Side-chain replacements in a minibinder against a YqgQ family protein

The target is a YqgQ family protein from Bacilli.

Target sequence: MESMLDVRKLLKKYNIFIYTRDPVGDAILMEMELEELFKAGLISNDDYLKARMILEKEKKKRSKADSS

Starting binder sequence: SEEEEVRRMSRIVKSAIRVVMALVNEARDDNKERVLEVIEGLLKGVLEQIAGLKDEDAKRRYRKHINEFLAHAEEKLAQ

The predicted pose of the binder on its target:
């Protein structure tokens, strides 16, 4: 699991589709859905942690940490 | 039960995020300060509900999600 596409594919497997036109909002909602799947025992800890790392990277990229 | 409480809170947090994004998308230069006040009030209300959770892990996670999203909404409306 290496990209946002992979995270979306994982959620799609469970009929979860998140598109709000805001990548940061999408990432936060996706993290919440992944938490629920993990707590239900439907995804492994490894998959959950990898997906969370990808979502955190996406949030950082989109927040535009000042490049000044 | 604690599990039902957490499930209800999860739905509340997700719904709040979607409502706030709709407000941000509809905001204009002439009303965005008022829109931000509404968003802050709404998300503060959600934080108060989260504080009532007995599950400390869920409380911490949902606080983090709301605070991240509030900061994001503030940044977006400031532009």
């Amino acid at each position: 699991m290496e990209s946002m596409l992979d995270v979306r594919k994982l959620l799609k497997k469970y009929n979860i589709f998140i598109y709000t036109r805001d990548p940061v909002g999408d990432a936060i909602l996706m993290e919440m859905e992944l938490e629920e799947l993990f707590k239900a025992g439907l995804i492994s800890n490894d998959d959950y942690l990898k997906a969370r790392m990808i979502l955190e990277k996406e949030k950082k990229k989109r927040s535009k940490a000042d490049s000044s | 039960s604690e599990e039902e409480e957490v499930r209800r809170m999860s739905r509340i947090v997700k719904s709040a995020i979607r409502v706030v994004m709709a407000l941000v998308n509809e905001a204009r230069d002439d009303n965005k300060e008022r829109v931000l006040e509404v968003i802050e009030g709404l998300l503060k209300g959600v934080l108060e509900q989260i504080a009532g959770l007995k599950d400390e892990d869920a409380k911490r996670r949902y606080r983090k999600h709301i605070n991240e999203f509030l900061a994001h909404a503030e940044e977006k409306l400031a532009q």

All structures and binding effects described here are predicted by computation, and none has been measured.

The first variant has glycine in place of binder Met21, tyrosine in place of Arg61 and alanine in place of Glu75. The modelled interface deteriorates. Glycine gives up most of methionine's packing against target Thr20 and Asp22, while tyrosine exchanges a salt bridge to target Glu35 for a hydrogen bond and packing. Either change could contribute. The starting design remains the template.

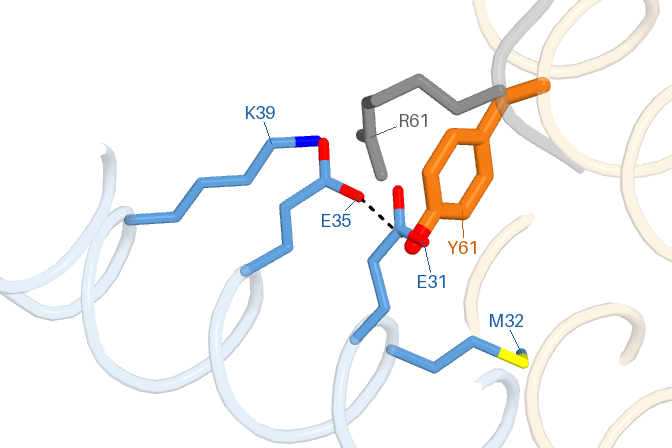
Tyrosine in place of binder Arg61 near target Glu35 and Lys39, with the old side chain gray, the new one orange and target residues blue. These views use one predicted model apiece and draw its polar contacts as dashes; some don't hold up in repeat predictions, and the text doesn't count them.

With methionine in place of Val13, threonine in place of His72 and tyrosine in place of Glu75, the modelled interface deteriorates sharply. No reliable bound arrangement emerges. In the template, Val13 rests on target Met32, and His72 hydrogen-bonds to target Asp22 and lies against Val24. Disturbing either site might be responsible.

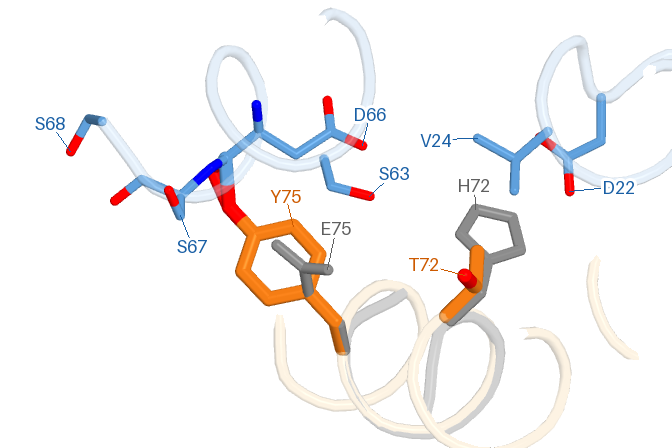
Threonine in place of binder His72 and tyrosine in place of Glu75, with target Asp22, Val24 and Ser63.

Glutamine in place of Ser10, together with lysine in place of Arg18, makes the modelled interface deteriorate. The longer glutamine touches target Glu36 but lacks serine's hydrogen bond to it. Lysine lies against target Leu29 as arginine does, so the missing bond is the more visible explanation, though it is not isolated.

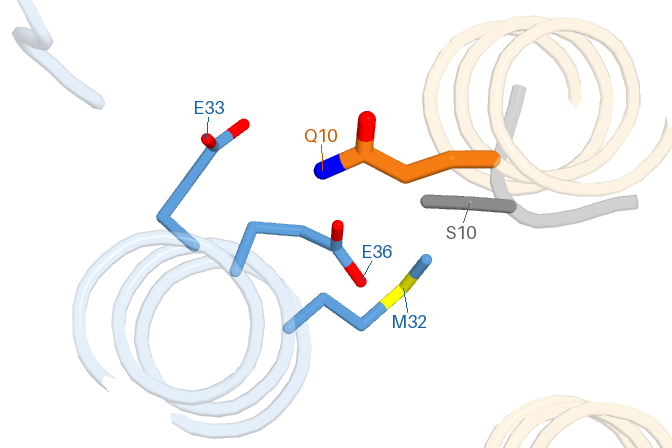
Glutamine in place of binder Ser10, with target Met32, Glu33 and Glu36.

Phenylalanine in place of Asn25 improves the modelled interface. Near the end of the binder's first helix, asparagine only grazes target Thr20, whereas the ring packs against target Arg21, whose long side chain offers some nonpolar surface. Binder Met21 also reaches target Leu29. The added packing probably outweighs a lost salt bridge from binder Lys76 to target Asp22. This variant becomes the template.

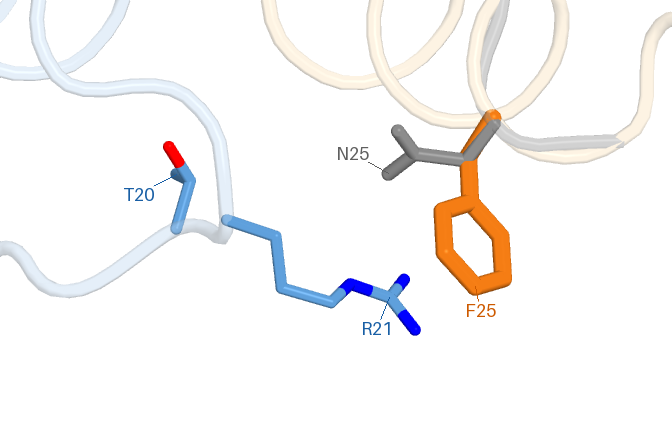
Phenylalanine in place of binder Asn25, with target Thr20 and Arg21.

The next variant has tyrosine in place of Ser10 and glutamine in place of Glu68. The modelled interface deteriorates greatly. Tyrosine hydrogen-bonds to target Glu33 instead of Glu36, and binder Lys14 loses its salt bridge to Glu36, perhaps through crowding. Glutamine removes a negative charge near target Glu31 and Glu56, but reduces the salt bridge with target Lys59 to a hydrogen bond.

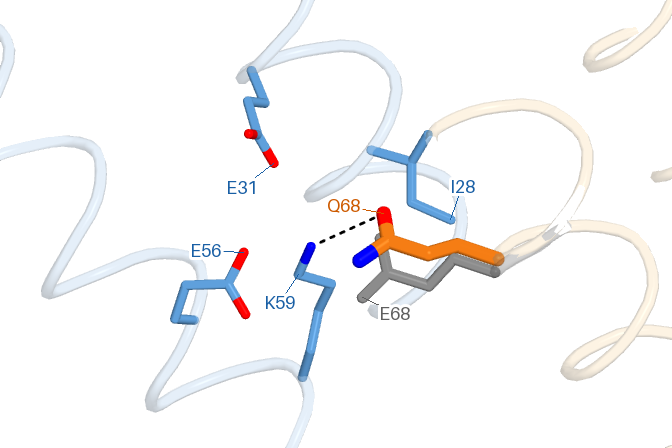
Glutamine in place of binder Glu68, with target Ile28, Glu31, Glu56 and Lys59.

With aspartate in place of His65, in the binder's third helix, the modelled interface deteriorates severely, and the binder cannot be placed with confidence. Histidine covers target Ile28, Glu31 and Met32 and hydrogen-bonds to Glu35. A short, negative side chain is probably ill suited to a partly nonpolar site flanked by two glutamates.

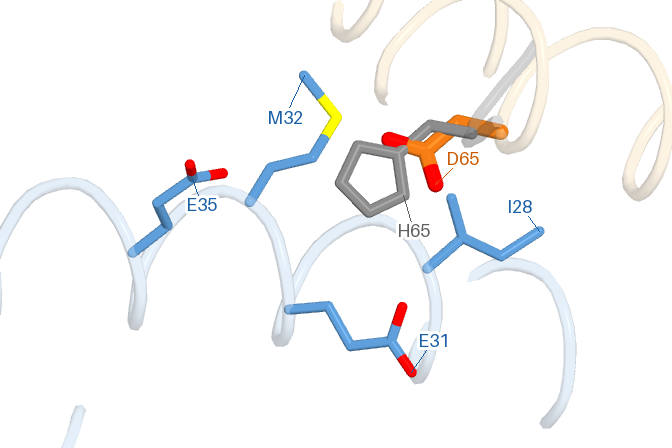
Aspartate in place of binder His65, with target Ile28, Glu31, Met32 and Glu35.

Arginine in place of Lys64 and lysine in place of Glu75 leave the modelled interface essentially unchanged. The salt bridge from position 64 moves from target Glu56 to Glu31, and Lys75 hydrogen-bonds to the backbone of target Ser63. Small packing losses elsewhere may offset any gain. The template is retained.

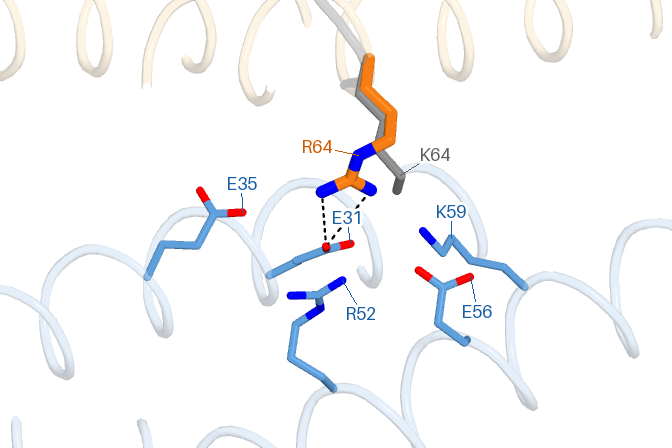
Arginine in place of binder Lys64, with target Glu31, Arg52, Glu56 and Lys59.

With arginine in place of Glu75 alone, the modelled interface holds steady. Arginine hydrogen-bonds to target Ser63, which glutamate hardly reaches, while binder Met21 slips off target Leu29. A bond so near the target chain's end may be worth little.

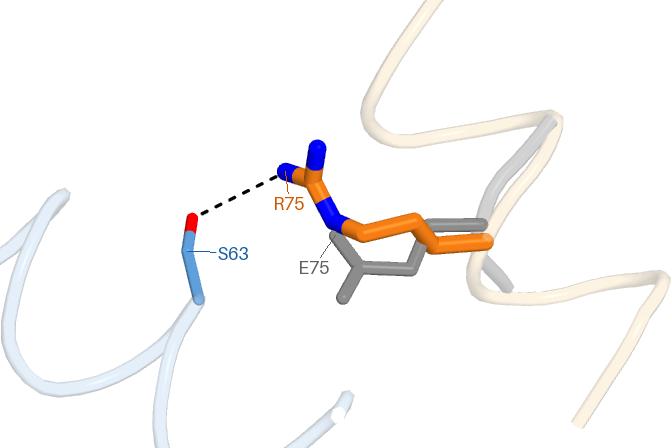
Arginine in place of binder Glu75, with target Ser63.

Aspartate in place of Glu26 makes no appreciable difference to the modelled interface. Neither side chain has a persistent contact with the target, and the charge is preserved.

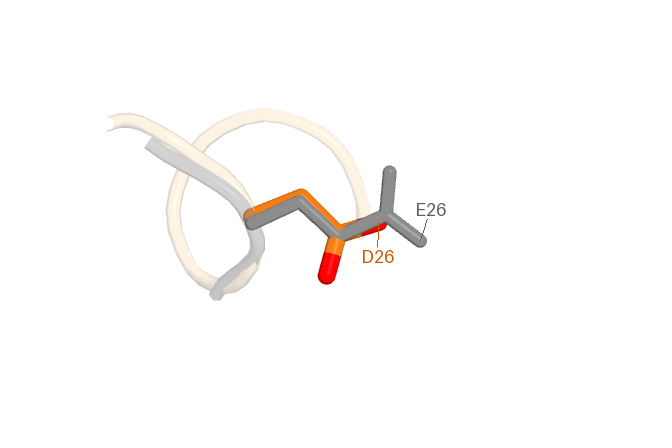
Aspartate in place of binder Glu26, with no target residue close enough to show.

When leucine in place of Lys14 is combined with glutamate in place of His65, the modelled interface deteriorates drastically, leaving no dependable binding geometry. Lysine lays its hydrocarbon stem across target Leu29 and Met32 and pairs its charge with Glu33 and Glu36. Leucine cannot form those salt bridges, and glutamate again brings acid to an acidic site. Either could suffice.

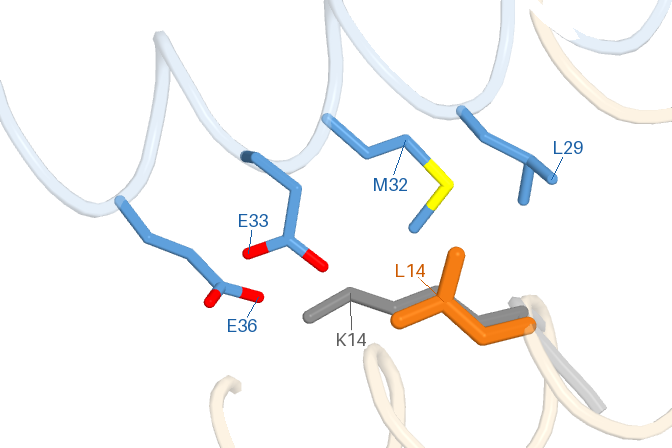
Leucine in place of binder Lys14, overlaid on the template's pose, with target Leu29, Met32, Glu33 and Glu36.

Another variant has valine in place of Ile17 and arginine in place of Glu75. The modelled interface deteriorates. Valine still meets target Leu29, but binder Met21, one turn along, loses its packing against target Thr20, Gly25 and Leu29. Since Arg75 is neutral by itself, valine is the likelier cause.

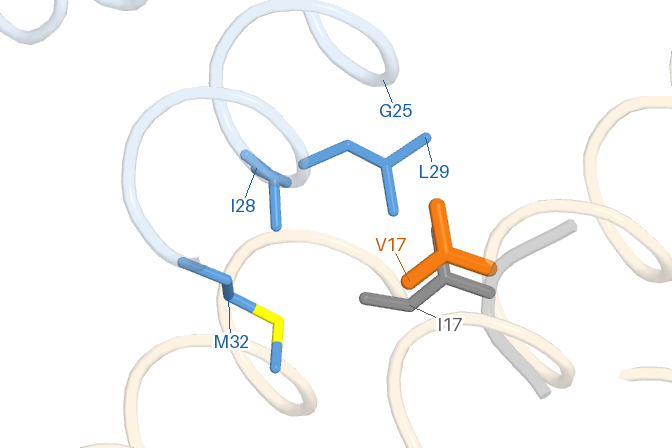
Valine in place of binder Ile17, with target Gly25, Ile28, Leu29 and Met32.

With valine in place of Ile17, asparagine in place of Phe25 and phenylalanine in place of Tyr62, the modelled interface deteriorates markedly. Asparagine trades packing on target Arg21 for a backbone hydrogen bond to Thr20, and Phe62 keeps tyrosine's contact with target Met32. Binder Met21 again loses packing, and binder Asp57 loses its salt bridge to target Lys39.

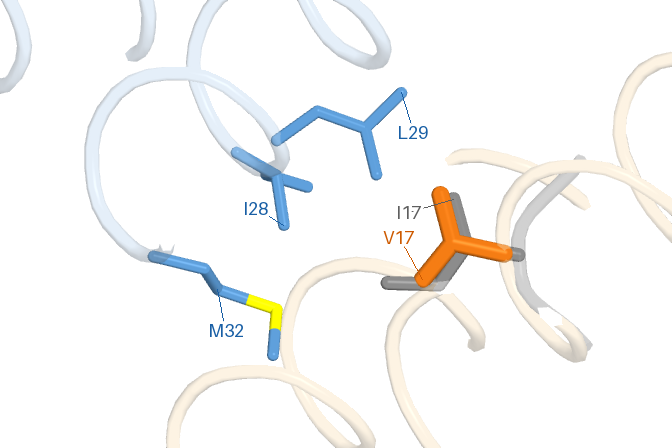
Valine in place of binder Ile17, with target Ile28, Leu29 and Met32.

Valine in place of Ile17 is next tested alone, and the modelled interface deteriorates strongly. Its contact with target Leu29 persists, but binder Met21, Glu68 and Phe69 all lose packing. Isoleucine's extra carbon appears to help seat the surrounding residues. The contacts do not explain the milder loss when Arg75 is present.

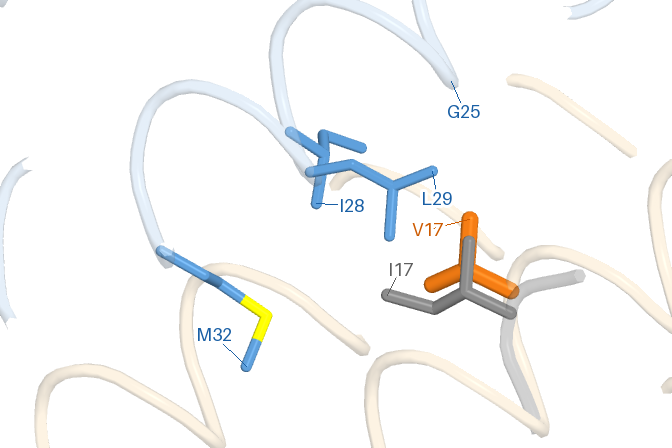
Valine in place of binder Ile17, with target Gly25, Ile28, Leu29 and Met32.

Leucine in place of Phe69, with arginine in place of Lys76, improves the modelled interface. Leucine gives up most of the ring's contact with target Gly25 and Ile28, but binder Ile17 now reaches Ile28. Arginine forms a salt bridge with target Asp22, which the template's lysine scarcely contacts. Their contributions cannot be separated, and both are carried into the new template.

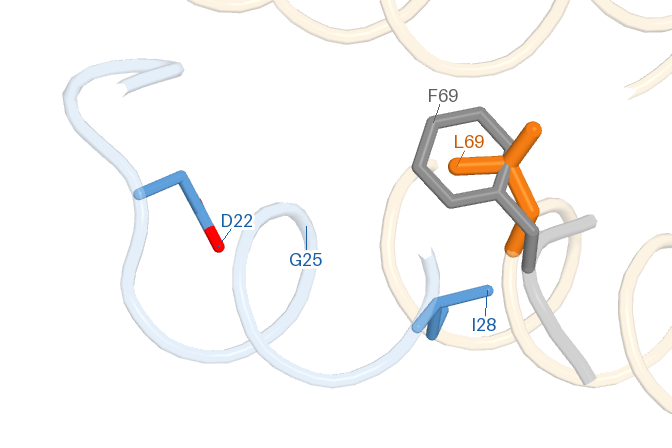
Leucine in place of binder Phe69, with target Asp22, Gly25 and Ile28.

With phenylalanine in place of Ile17, the modelled interface deteriorates steeply. The ring adds target Gly25 to the contacts with Ile28 and Leu29, but binder Lys14 loses target Leu29 and binder His65 loses target Ile28. Taken with valine, this suggests a site sized closely for isoleucine.

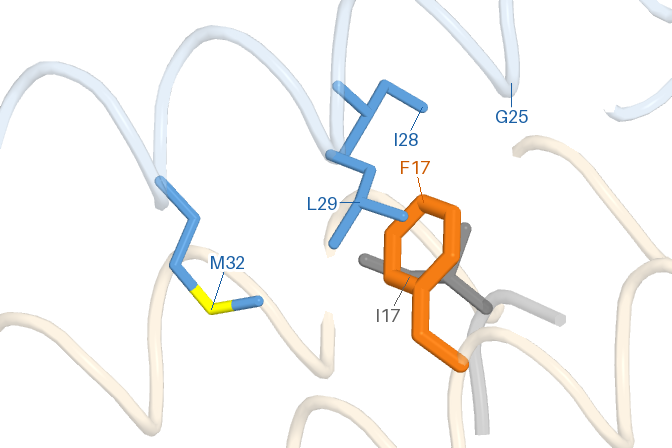
Phenylalanine in place of binder Ile17, with target Gly25, Ile28, Leu29 and Met32.

A further variant has tyrosine in place of Lys14, serine in place of Lys64 and threonine in place of Glu68. The modelled interface deteriorates by a wide margin. Tyrosine preserves lysine's packing and hydrogen-bonds to target Glu33, yet all three positions lose their salt bridges, to target Glu33, Glu36, Glu31, Glu56 and Lys59. Packing apparently cannot make up for so much lost charge pairing.

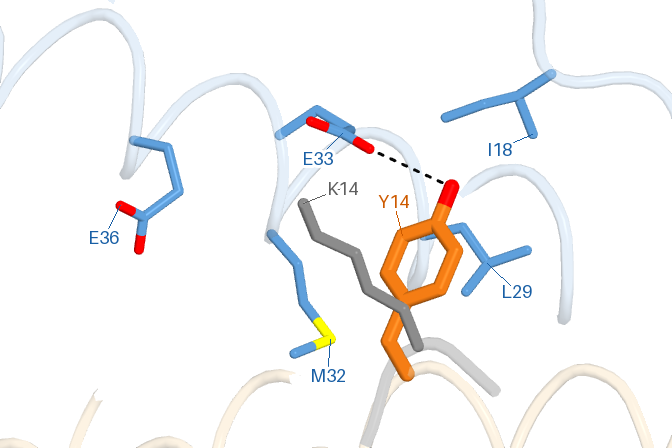
Tyrosine in place of binder Lys14, with target Leu29, Met32, Glu33 and Glu36.

With alanine in place of Glu4, asparagine in place of Phe25 and threonine in place of Val35, the modelled interface improves. The restored asparagine hydrogen-bonds to the backbone of target Thr20 instead of packing on Arg21. Positions 4 and 35 have no lasting target contact. Because phenylalanine is preferred in the starting design, these contacts do not readily explain the gain. All three replacements enter the template.

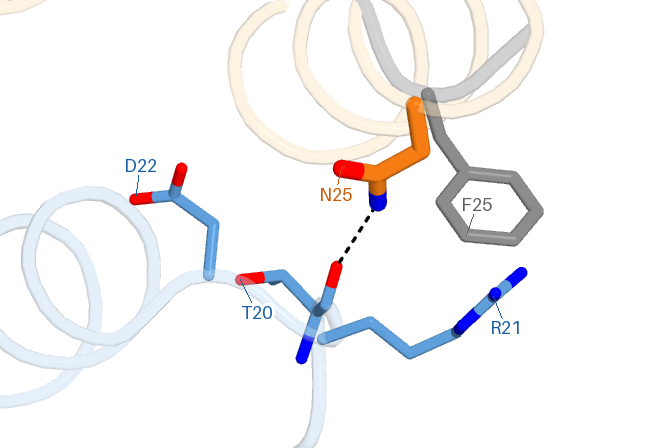
Asparagine in place of binder Phe25, with target Thr20, Arg21 and Asp22.

Aspartate in place of Asn25, methionine in place of His65 and tryptophan in place of Gln79 make the modelled interface deteriorate substantially. Aspartate exchanges the backbone hydrogen bond for a salt bridge with target Arg21, and tryptophan finds no stable partner. Methionine keeps histidine's packing but lacks its hydrogen bond to target Glu35, a plausible though unproven source of the loss.

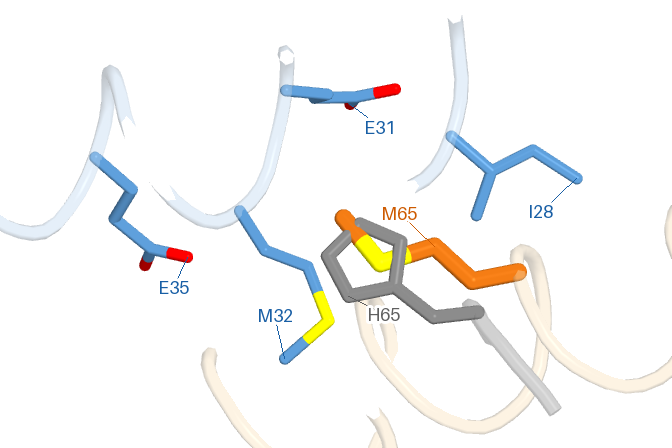
Methionine in place of binder His65, with target Ile28, Glu31, Met32 and Glu35.

With valine in place of Leu69, the modelled interface stays about the same. Valine packs against target Ile28, which leucine only brushes, but binder Ile17 loses that contact, so the effects may cancel. Leucine is kept.

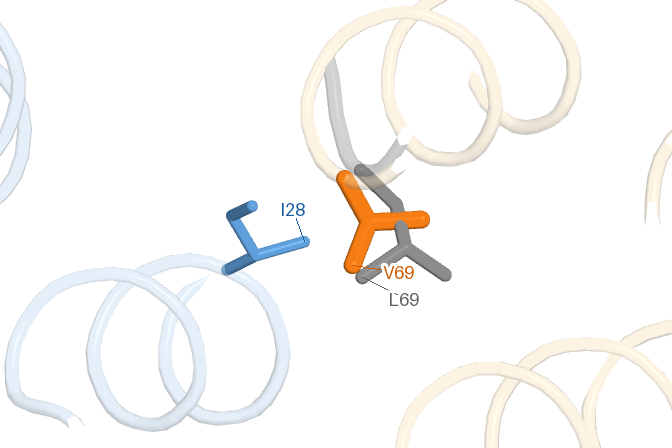
Valine in place of binder Leu69, with target Ile28.

The best design carries Ala4, Thr35, Leu69 and Arg76. Its interface is confidently predicted and is computed to be far better than that of the starting design.

Final binder sequence: SEEAEVRRMSRIVKSAIRVVMALVNEARDDNKERTLEVIEGLLKGVLEQIAGLKDEDAKRRYRKHINELLAHAEERLAQ

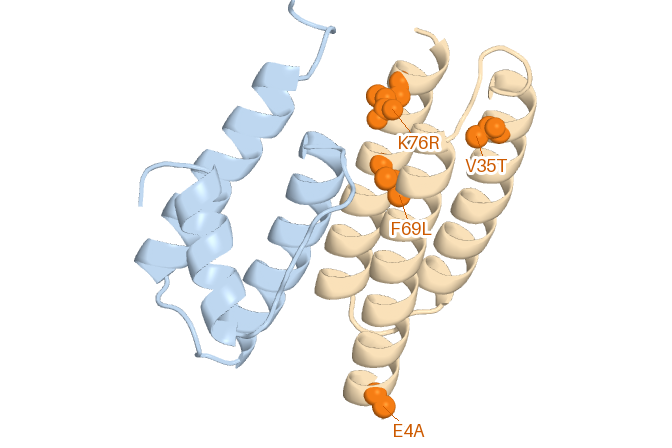
The final complex, with the target pale blue, the binder pale orange and side chains that differ from the start as orange spheres.

The predictions favor a binder that covers target Ile28, Leu29 and Met32 with closely fitted side chains and pairs with the charges around them. The clearest preferences are isoleucine at binder position 17 and histidine at 65, which combines packing with a hydrogen bond to target Glu35. Binder Val13, Met21 and Tyr62 supply further packing.

Evidence from combined replacements also favors Lys14 against target Glu33 and Glu36, a small hydrogen-bonding residue at position 10, and His72 and Arg76 against target Asp22. It supports keeping binder Arg61, Lys64 and Glu68 for their salt bridges to target Glu35, Glu56 and Lys59. Position 69 accepts leucine or valine, position 25 suits asparagine or phenylalanine depending on context, and positions 26 and 75 appear tolerant. The predictions argue against shrinking or enlarging Ile17, placing an acid at position 65, and surrendering several salt bridges for extra packing.